Q: The target is dTDP-4-dehydrorhamnose 3,5-epimerase from Actinomycetes, with this sequence: MTTPDGNAIQETPIDGLVVIRLKQGEDARGTVREFYRSSAWAVDGPASLVAGPWVQVNVTETRRGAVRGLHGEAMNKLVGVVSGEAMGVYLDARPGSRTHGAVVTCSLVKGVQVFVPQGVCNGFQAVADDTQYLYCFDQEWRPGMPGTAFSPLSPDLGITWPIPVDRGDPAQISAKDRDAPLWSSQQR

The starting minibinder is: DILDDLDSPDWLPIHYKHKGKSKTIYTRFDEDTGDLIVVTVTVDPDGNVYVVVTVNGVEVERKRL

In silico complex, binder last:
Amino acid sequence: MTTPDGNAIQETPIDGLVVIRLKQGEDARGTVREFYRSSAWAVDGPASLVAGPWVQVNVTETRRGAVRGLHGEAMNKLVGVVSGEAMGVYLDARPGSRTHGAVVTCSLVKGVQVFVPQGVCNGFQAVADDTQYLYCFDQEWRPGMPGTAFSPLSPDLGITWPIPVDRGDPAQISAKDRDAPLWSSQQR
Amino acid sequence: DILDDLDSPDWLPIHYKHKGKSKTIYTRFDEDTGDLIVVTVTVDPDGNVYVVVTVNGVEVERKRL
């Protein structure tokens, strides 16, 4: 499905998790794309998308091979790369969801973004140096805010990271992310 | 055959895994027609492989491999 602005919206099997391919204008100097336009998100589409207002925008600079996540703060997110490339990973941790424990992965390149509904954990590995990864949040992030987190190294998730992760290398994974609870496929 | 072209960079694959079932969902926007083309390759827990092709959400092809 396309928006009036020419963006392509793709639903995923995880309800509310949506991939957006942005229209890009191009000339000999490069490209222009609109990361977010509120009126485009107000269009009746597959999403009745609950998008915005975004109240905080973060950018991380992440070196090739580093992993961040999996984080499910009490907020909706719109995420994508400003430059570089990542593999995005999305875990449905919502209690009672028909897809509880499901994992979606998607390559994040220029012009690809993902709307992440609250309760879905977000993570990524940068596969290019240095990846500029942008988050829009609809709640202000605070230390200790409600949410969930799971180790990106959880064996039961079956995630194959494009670049092998050395769990002893702090340049690839923080101790906090490495030591987060493991996802268990036996959870209810 | 559309299946022969799925390695092209024009396709955006999404990978899904849940309870032994996996899907790869390839999406392409045809600039000439404005069509959204989706190819879904499903592997069920028994190892059966299905392919479904939709154009603008309408199923146009289905086969078992």

A: All structures and outcomes here come from computational predictions assessed at the interface, not from measurements.

Q: What does Gly20→Asn do in the binder?

A: The modelled interface stays about the same. Position 20 lies in a loop, where neither glycine nor asparagine keeps a steady contact with the target. The starting design remains the parent sequence, the one on which each new mutant is built.

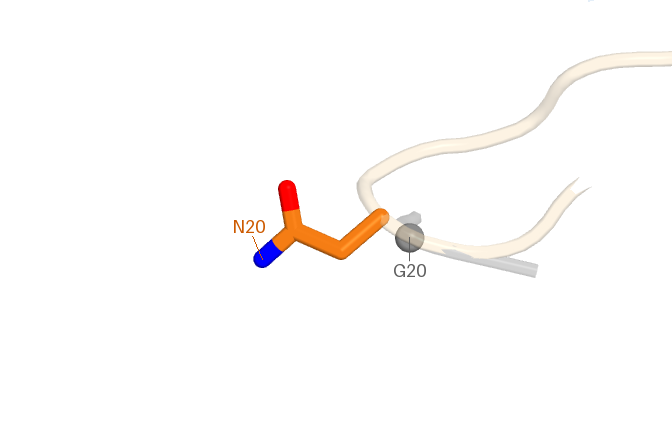
Gly20→Asn, with the old side chain gray and the new one orange; target residues, blue in close-ups, are too distant to appear here. Here and below, any dashes link polar atoms that lie close in one sampled model; some don't hold up in repeat predictions, and the text doesn't count them.

Q: What about Pro13→Tyr?

A: The modelled interface deteriorates, so proline stays. From the binder's first strand, Pro13 only grazes target Thr105 and Cys106, and tyrosine adds just a brush with Ser107. Elsewhere, binder Leu12 gains packing against target Ser107, and binder Phe29 against target Arg21. However, binder Ile25 leaves the target's own Pro13, and binder Thr27 loses its hydrogen bond to target Gln10. The replacement may shift how the binder sits, costing more than it gains.

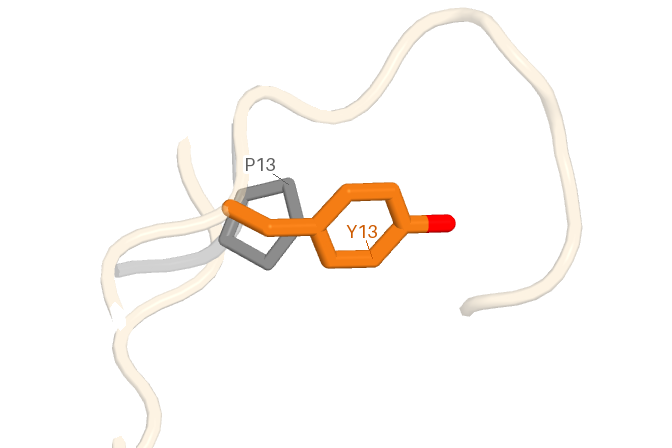
Pro13→Tyr, with no target residue near enough to draw.

Q: How does His18→Leu fare?

A: It leaves the modelled interface essentially unchanged and is not carried forward. His18, in the first strand, rests against target Thr99 and Ala102 and hydrogen-bonds to the backbone of target His100. Leucine gives up that bond but keeps the packing and extends it to Gly101, which suggests that a nonpolar fit can compensate.

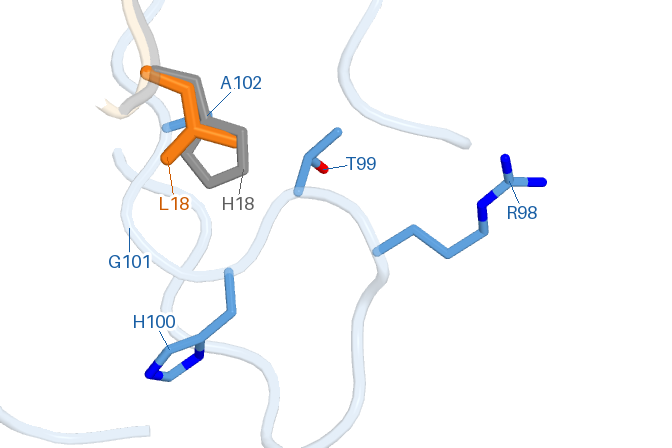
His18→Leu beside the target stretch from Arg98 to Ala102.

Q: And Tyr16→Trp?

A: With this replacement the modelled interface deteriorates. Tyr16, also in the first strand, lies against a nonpolar patch formed by target Pro13, Ala102 and Val104. Tryptophan meets the same residues, so the contacts alone don't explain the decline, though its larger ring may fit less comfortably. The parent sequence keeps tyrosine.

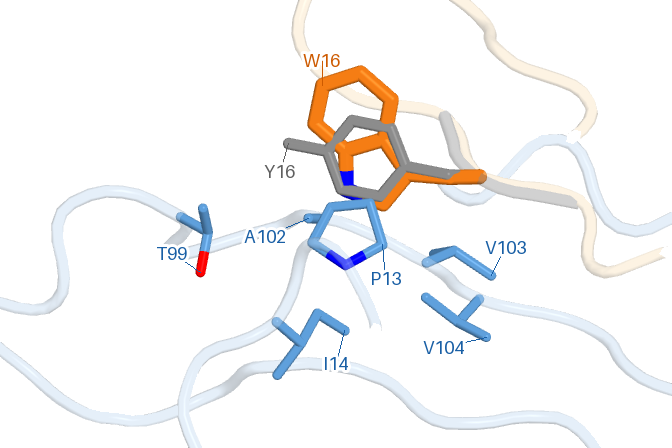
Tyr16→Trp among target residues including Pro13, Ala102 and Val104.

Q: What happens with His18→Gln?

A: The modelled interface deteriorates sharply, and the mutant is dropped. Histidine sits against target Thr99 and Ala102 and bonds to the His100 backbone, whereas the glutamine mutant cannot be placed reliably on the target. Since leucine is tolerated, a plausible inference is that this site depends on packing, which a flexible, polar amide supplies poorly.

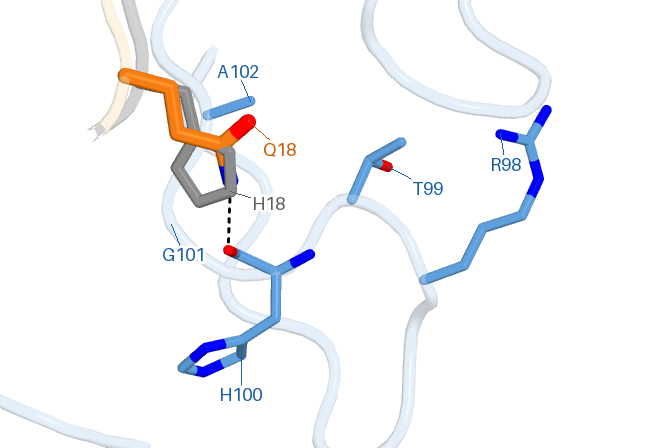
His18→Gln, shown with target residues Arg98 through Ala102.

Q: What is the effect of His15→Ile?

A: The modelled interface holds level, and histidine is retained. Either residue joins the first strand to target Thr105 through a hydrogen bond between backbones, which needs no particular side chain. Nearby contacts rearrange without net benefit: binder Leu12 picks up target Val19, binder Ile14 trades Val19 for target Val104, and binder Thr27 loses its backbone hydrogen bond to target Arg21.

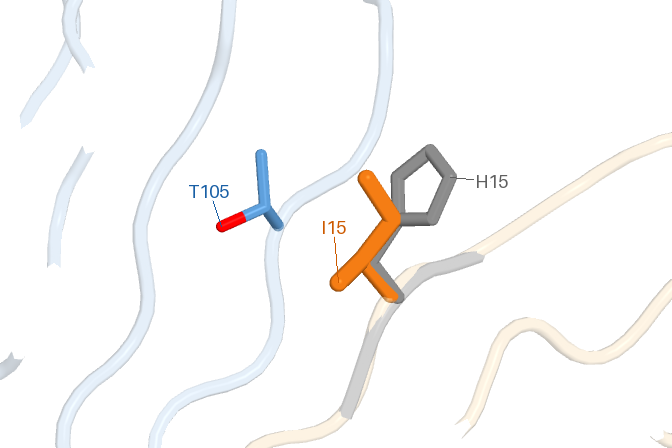
His15→Ile next to target Thr105.

Q: How does the Arg28→Gln mutant compare?

A: Its modelled interface deteriorates severely, so arginine stays. Arg28, in the second strand, makes only glancing contact with target Arg21, yet the mutant has no dependable predicted placement. So faint a contact doesn't account for the loss. Arginine might support the binder's own structure, but that is conjecture.

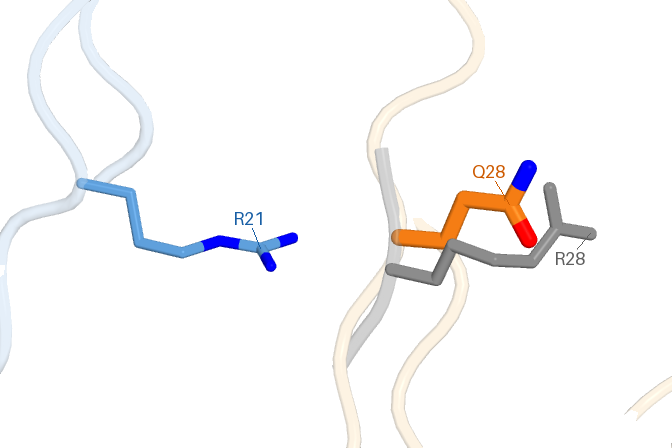
Arg28→Gln near target Arg21, with the mutant superimposed on the pose of the parent sequence.

Q: What comes of Thr27→Ser?

A: There is little change in the modelled interface, and the parent sequence stands. Thr27, in the second strand, both packs against and hydrogen-bonds to target Gln10, while its backbone bonds to target Arg21. Serine, which lacks threonine's methyl group, loses the packing but keeps those bonds and adds a side-chain bond to Arg21. The loss and gain may roughly cancel.

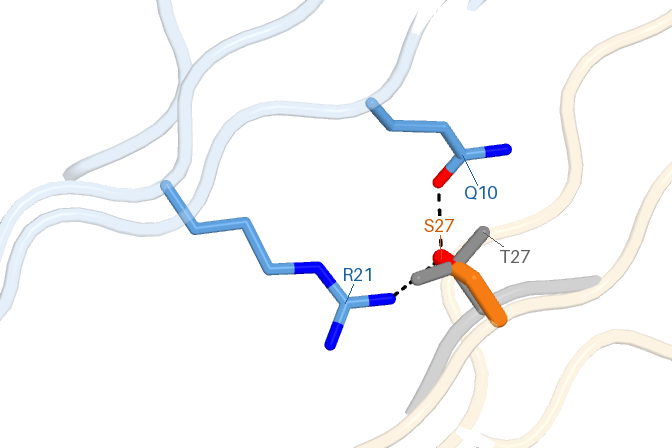
Thr27→Ser with target Gln10 and Arg21.

Q: And His18→Pro?

A: The modelled interface deteriorates greatly, and histidine again stays. Its contacts with target Thr99, His100 and Ala102 give way to a complex with no trustworthy arrangement. Proline has no backbone amide hydrogen and restricts the chain's geometry, so it probably distorts the strand as well as removing the packing that histidine or leucine provides.

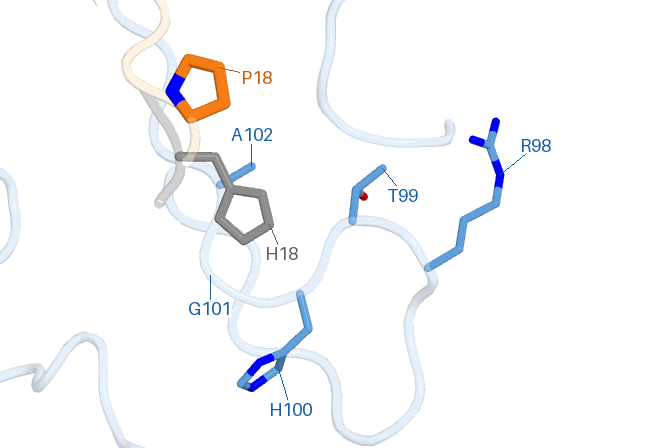
His18→Pro alongside target residues Arg98 to Ala102.

Q: What does His15→Met do?

A: The modelled interface is much as before, so methionine is not adopted. The backbone hydrogen bond with target Thr105 persists. Histidine, isoleucine and methionine differ in shape and polarity yet perform alike, suggesting that this position contributes mainly through its backbone.

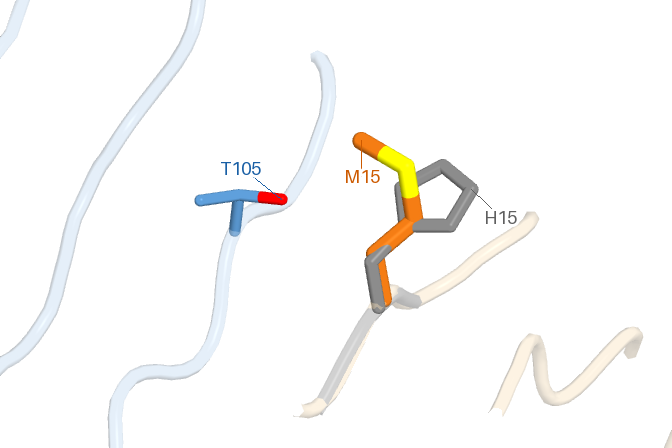
His15→Met beside target Thr105.

Q: How about Thr27→Phe?

A: The modelled interface improves, and this mutant becomes the parent sequence. Phenylalanine forfeits threonine's hydrogen bond to target Gln10, but packs against both Gln10 and Arg21 and preserves the backbone bond to Arg21. Other packing appears too: binder Leu12 with target Cys106, binder Ile25 with target Gln10, and binder Leu36 with target Met1.

Glutamine and arginine have polar tips, but their hydrocarbon stems offer a surface for a ring. As serine's extra hydrogen bond brings no net gain, broader packing seems to be what this site rewards.

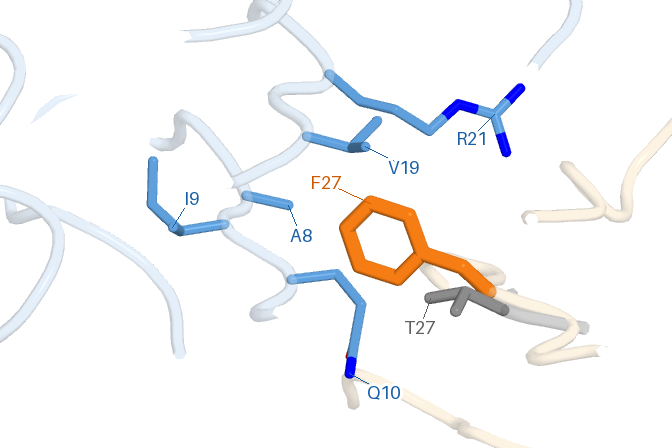
Thr27→Phe with target Ala8, Ile9, Gln10, Val19 and Arg21.

Q: With Phe27 in place, what does Lys23→Glu do?

A: It makes no appreciable difference to the modelled interface, and lysine is kept. Both residues merely skim target Pro13 from the second strand. Reversing the charge probably matters little because neither side chain engages a charged partner on the target.

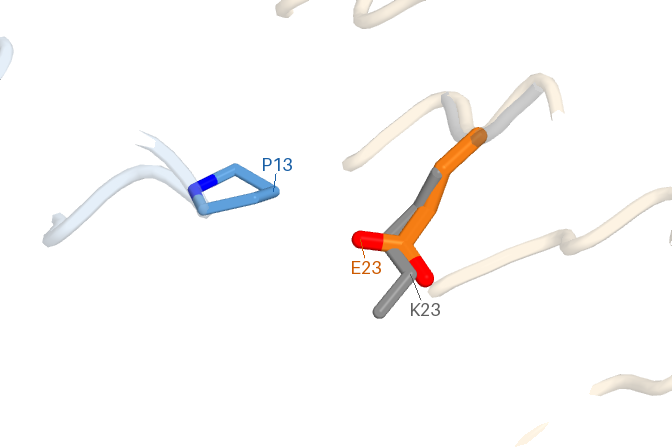
Lys23→Glu near target Pro13.

Q: What happens with Leu12→Ala?

A: The modelled interface deteriorates, and the replacement is set aside. In the parent sequence, Leu12 reaches from the first strand to target Arg21, Cys106 and Val112. Alanine retains only a faint touch on Arg21, its methyl group apparently too short to cover this patch. Binder Phe29 gains packing against target Ala8, but that does not make up the difference.

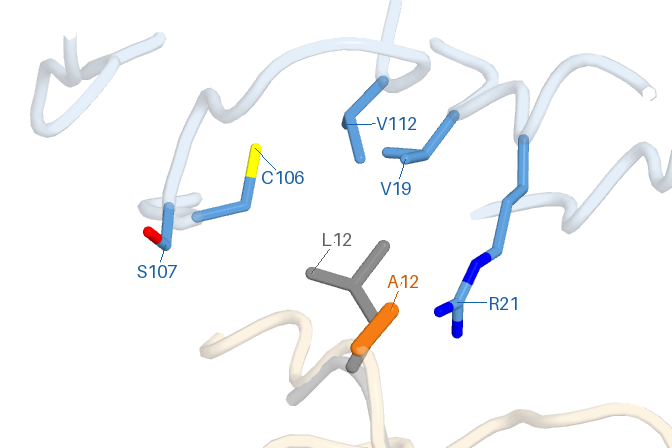
Leu12→Ala with target Val19, Arg21, Cys106, Ser107 and Val112.

Q: And Asp10→Glu?

A: The modelled interface is effectively the same, so aspartate remains. This loop residue hydrogen-bonds to target Arg21 through its backbone in both versions. Lengthening the acidic side chain would be expected to have little bearing on such a bond.

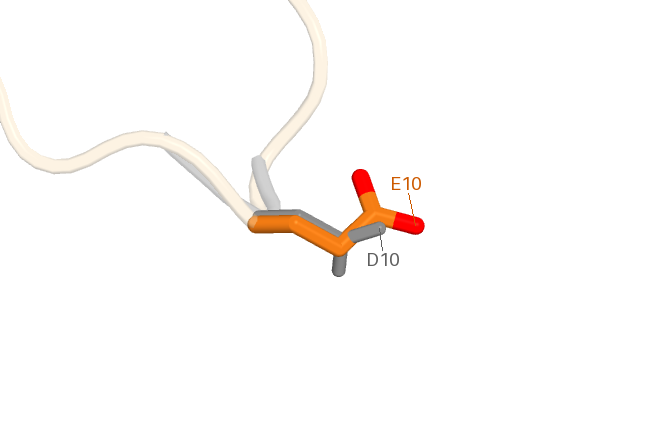
Asp10→Glu, with no target residue within drawing range.

Q: How does Leu12→Val turn out?

A: This replacement improves the modelled interface and joins Phe27 in the parent sequence. Valine keeps leucine's packing against target Arg21 and Val112 while letting go of Cys106. Binder Ile14 gains contact with target Thr12, and binder Phe27 loses its backbone hydrogen bond to target Arg21.

Those exchanges don't clearly explain the gain. Valine branches close to the backbone and favors strands, so it may steady this one while still offering nonpolar bulk that alanine lacks.

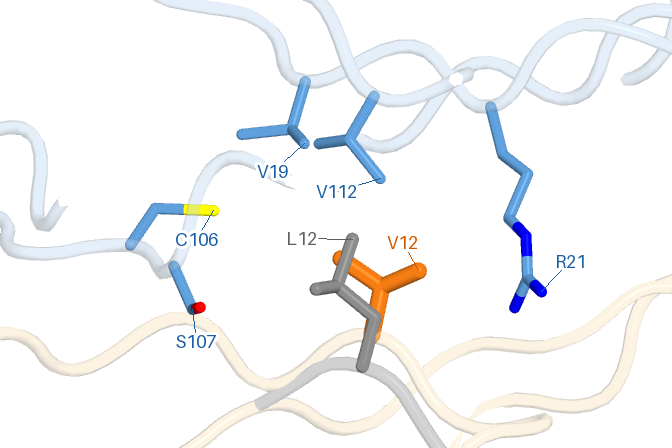
Leu12→Val amid target Val19, Arg21, Cys106, Ser107 and Val112.

Q: What about Trp11→Pro?

A: The modelled interface deteriorates steeply, so tryptophan stays. Either residue, in the loop before the first strand, scarcely meets target Arg21. The mutant even adds packing of binder Tyr16 against target Ile14 and of binder Phe29 against target Ala8, so the contacts leave the result unexplained. Proline may constrain the loop unfavorably, or the binder may need tryptophan for its own fold.

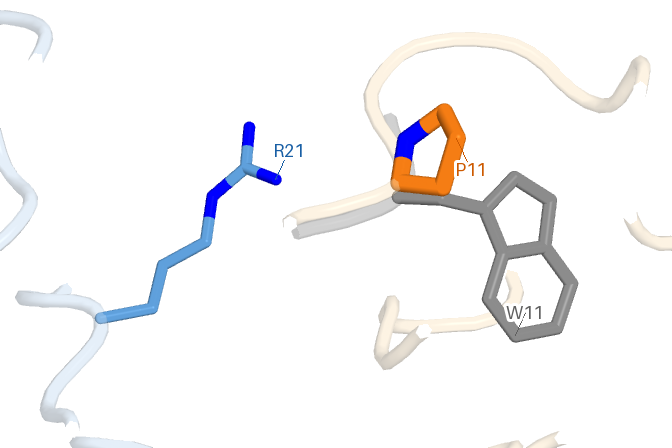
Trp11→Pro near target Arg21.

Q: Which design ranks highest overall?

A: The one carrying Thr27→Phe and Leu12→Val, whose modelled interface improves greatly on the starting design's. Its sequence is: DILDDLDSPDWVPIHYKHKGKSKTIYFRFDEDTGDLIVVTVTVDPDGNVYVVVTVNGVEVERKRL

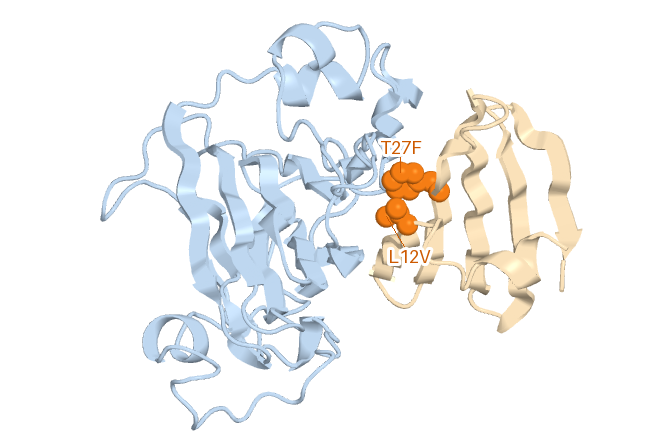
The whole final complex, with the target pale blue, the binder pale orange, and the replaced side chains Val12 and Phe27 as orange spheres.

Q: So what does this target want from a binder?

A: The predictions favor a strand that pairs with the target's own, with the backbones of binder His15 and Lys17 bonded to target Thr105 and Val103. The side chain at position 15 can vary, as can those at peripheral positions 10, 20 and 23, at least among the replacements tried.

Around that pairing, they favor well-sized packing groups. Binder position 12 does best with valine against target Arg21 and Val112, and binder Ile14 covers target Gln10, Thr12 and Val19. Position 16 prefers tyrosine to tryptophan against target Pro13, Ala102 and Val104, while position 18 accepts histidine or leucine against target Thr99 and Ala102. At position 27, phenylalanine outranks the small polar residues, lying across target Ala8, Gln10, Val19 and Arg21 in the final model. Binder Ile25, Phe29, Leu36 and Val38 extend the nonpolar contact over target Met1, Thr2, Gln10 and Pro13.

In the binder, the predictions disfavor alanine at 12, tyrosine at 13, tryptophan at 16, and especially glutamine at 18 or 28 and proline at 11 or 18. They favor keeping Trp11, Pro13 and Arg28 even though these hardly reach the target, so sparse contact alone does not make a residue safe to replace.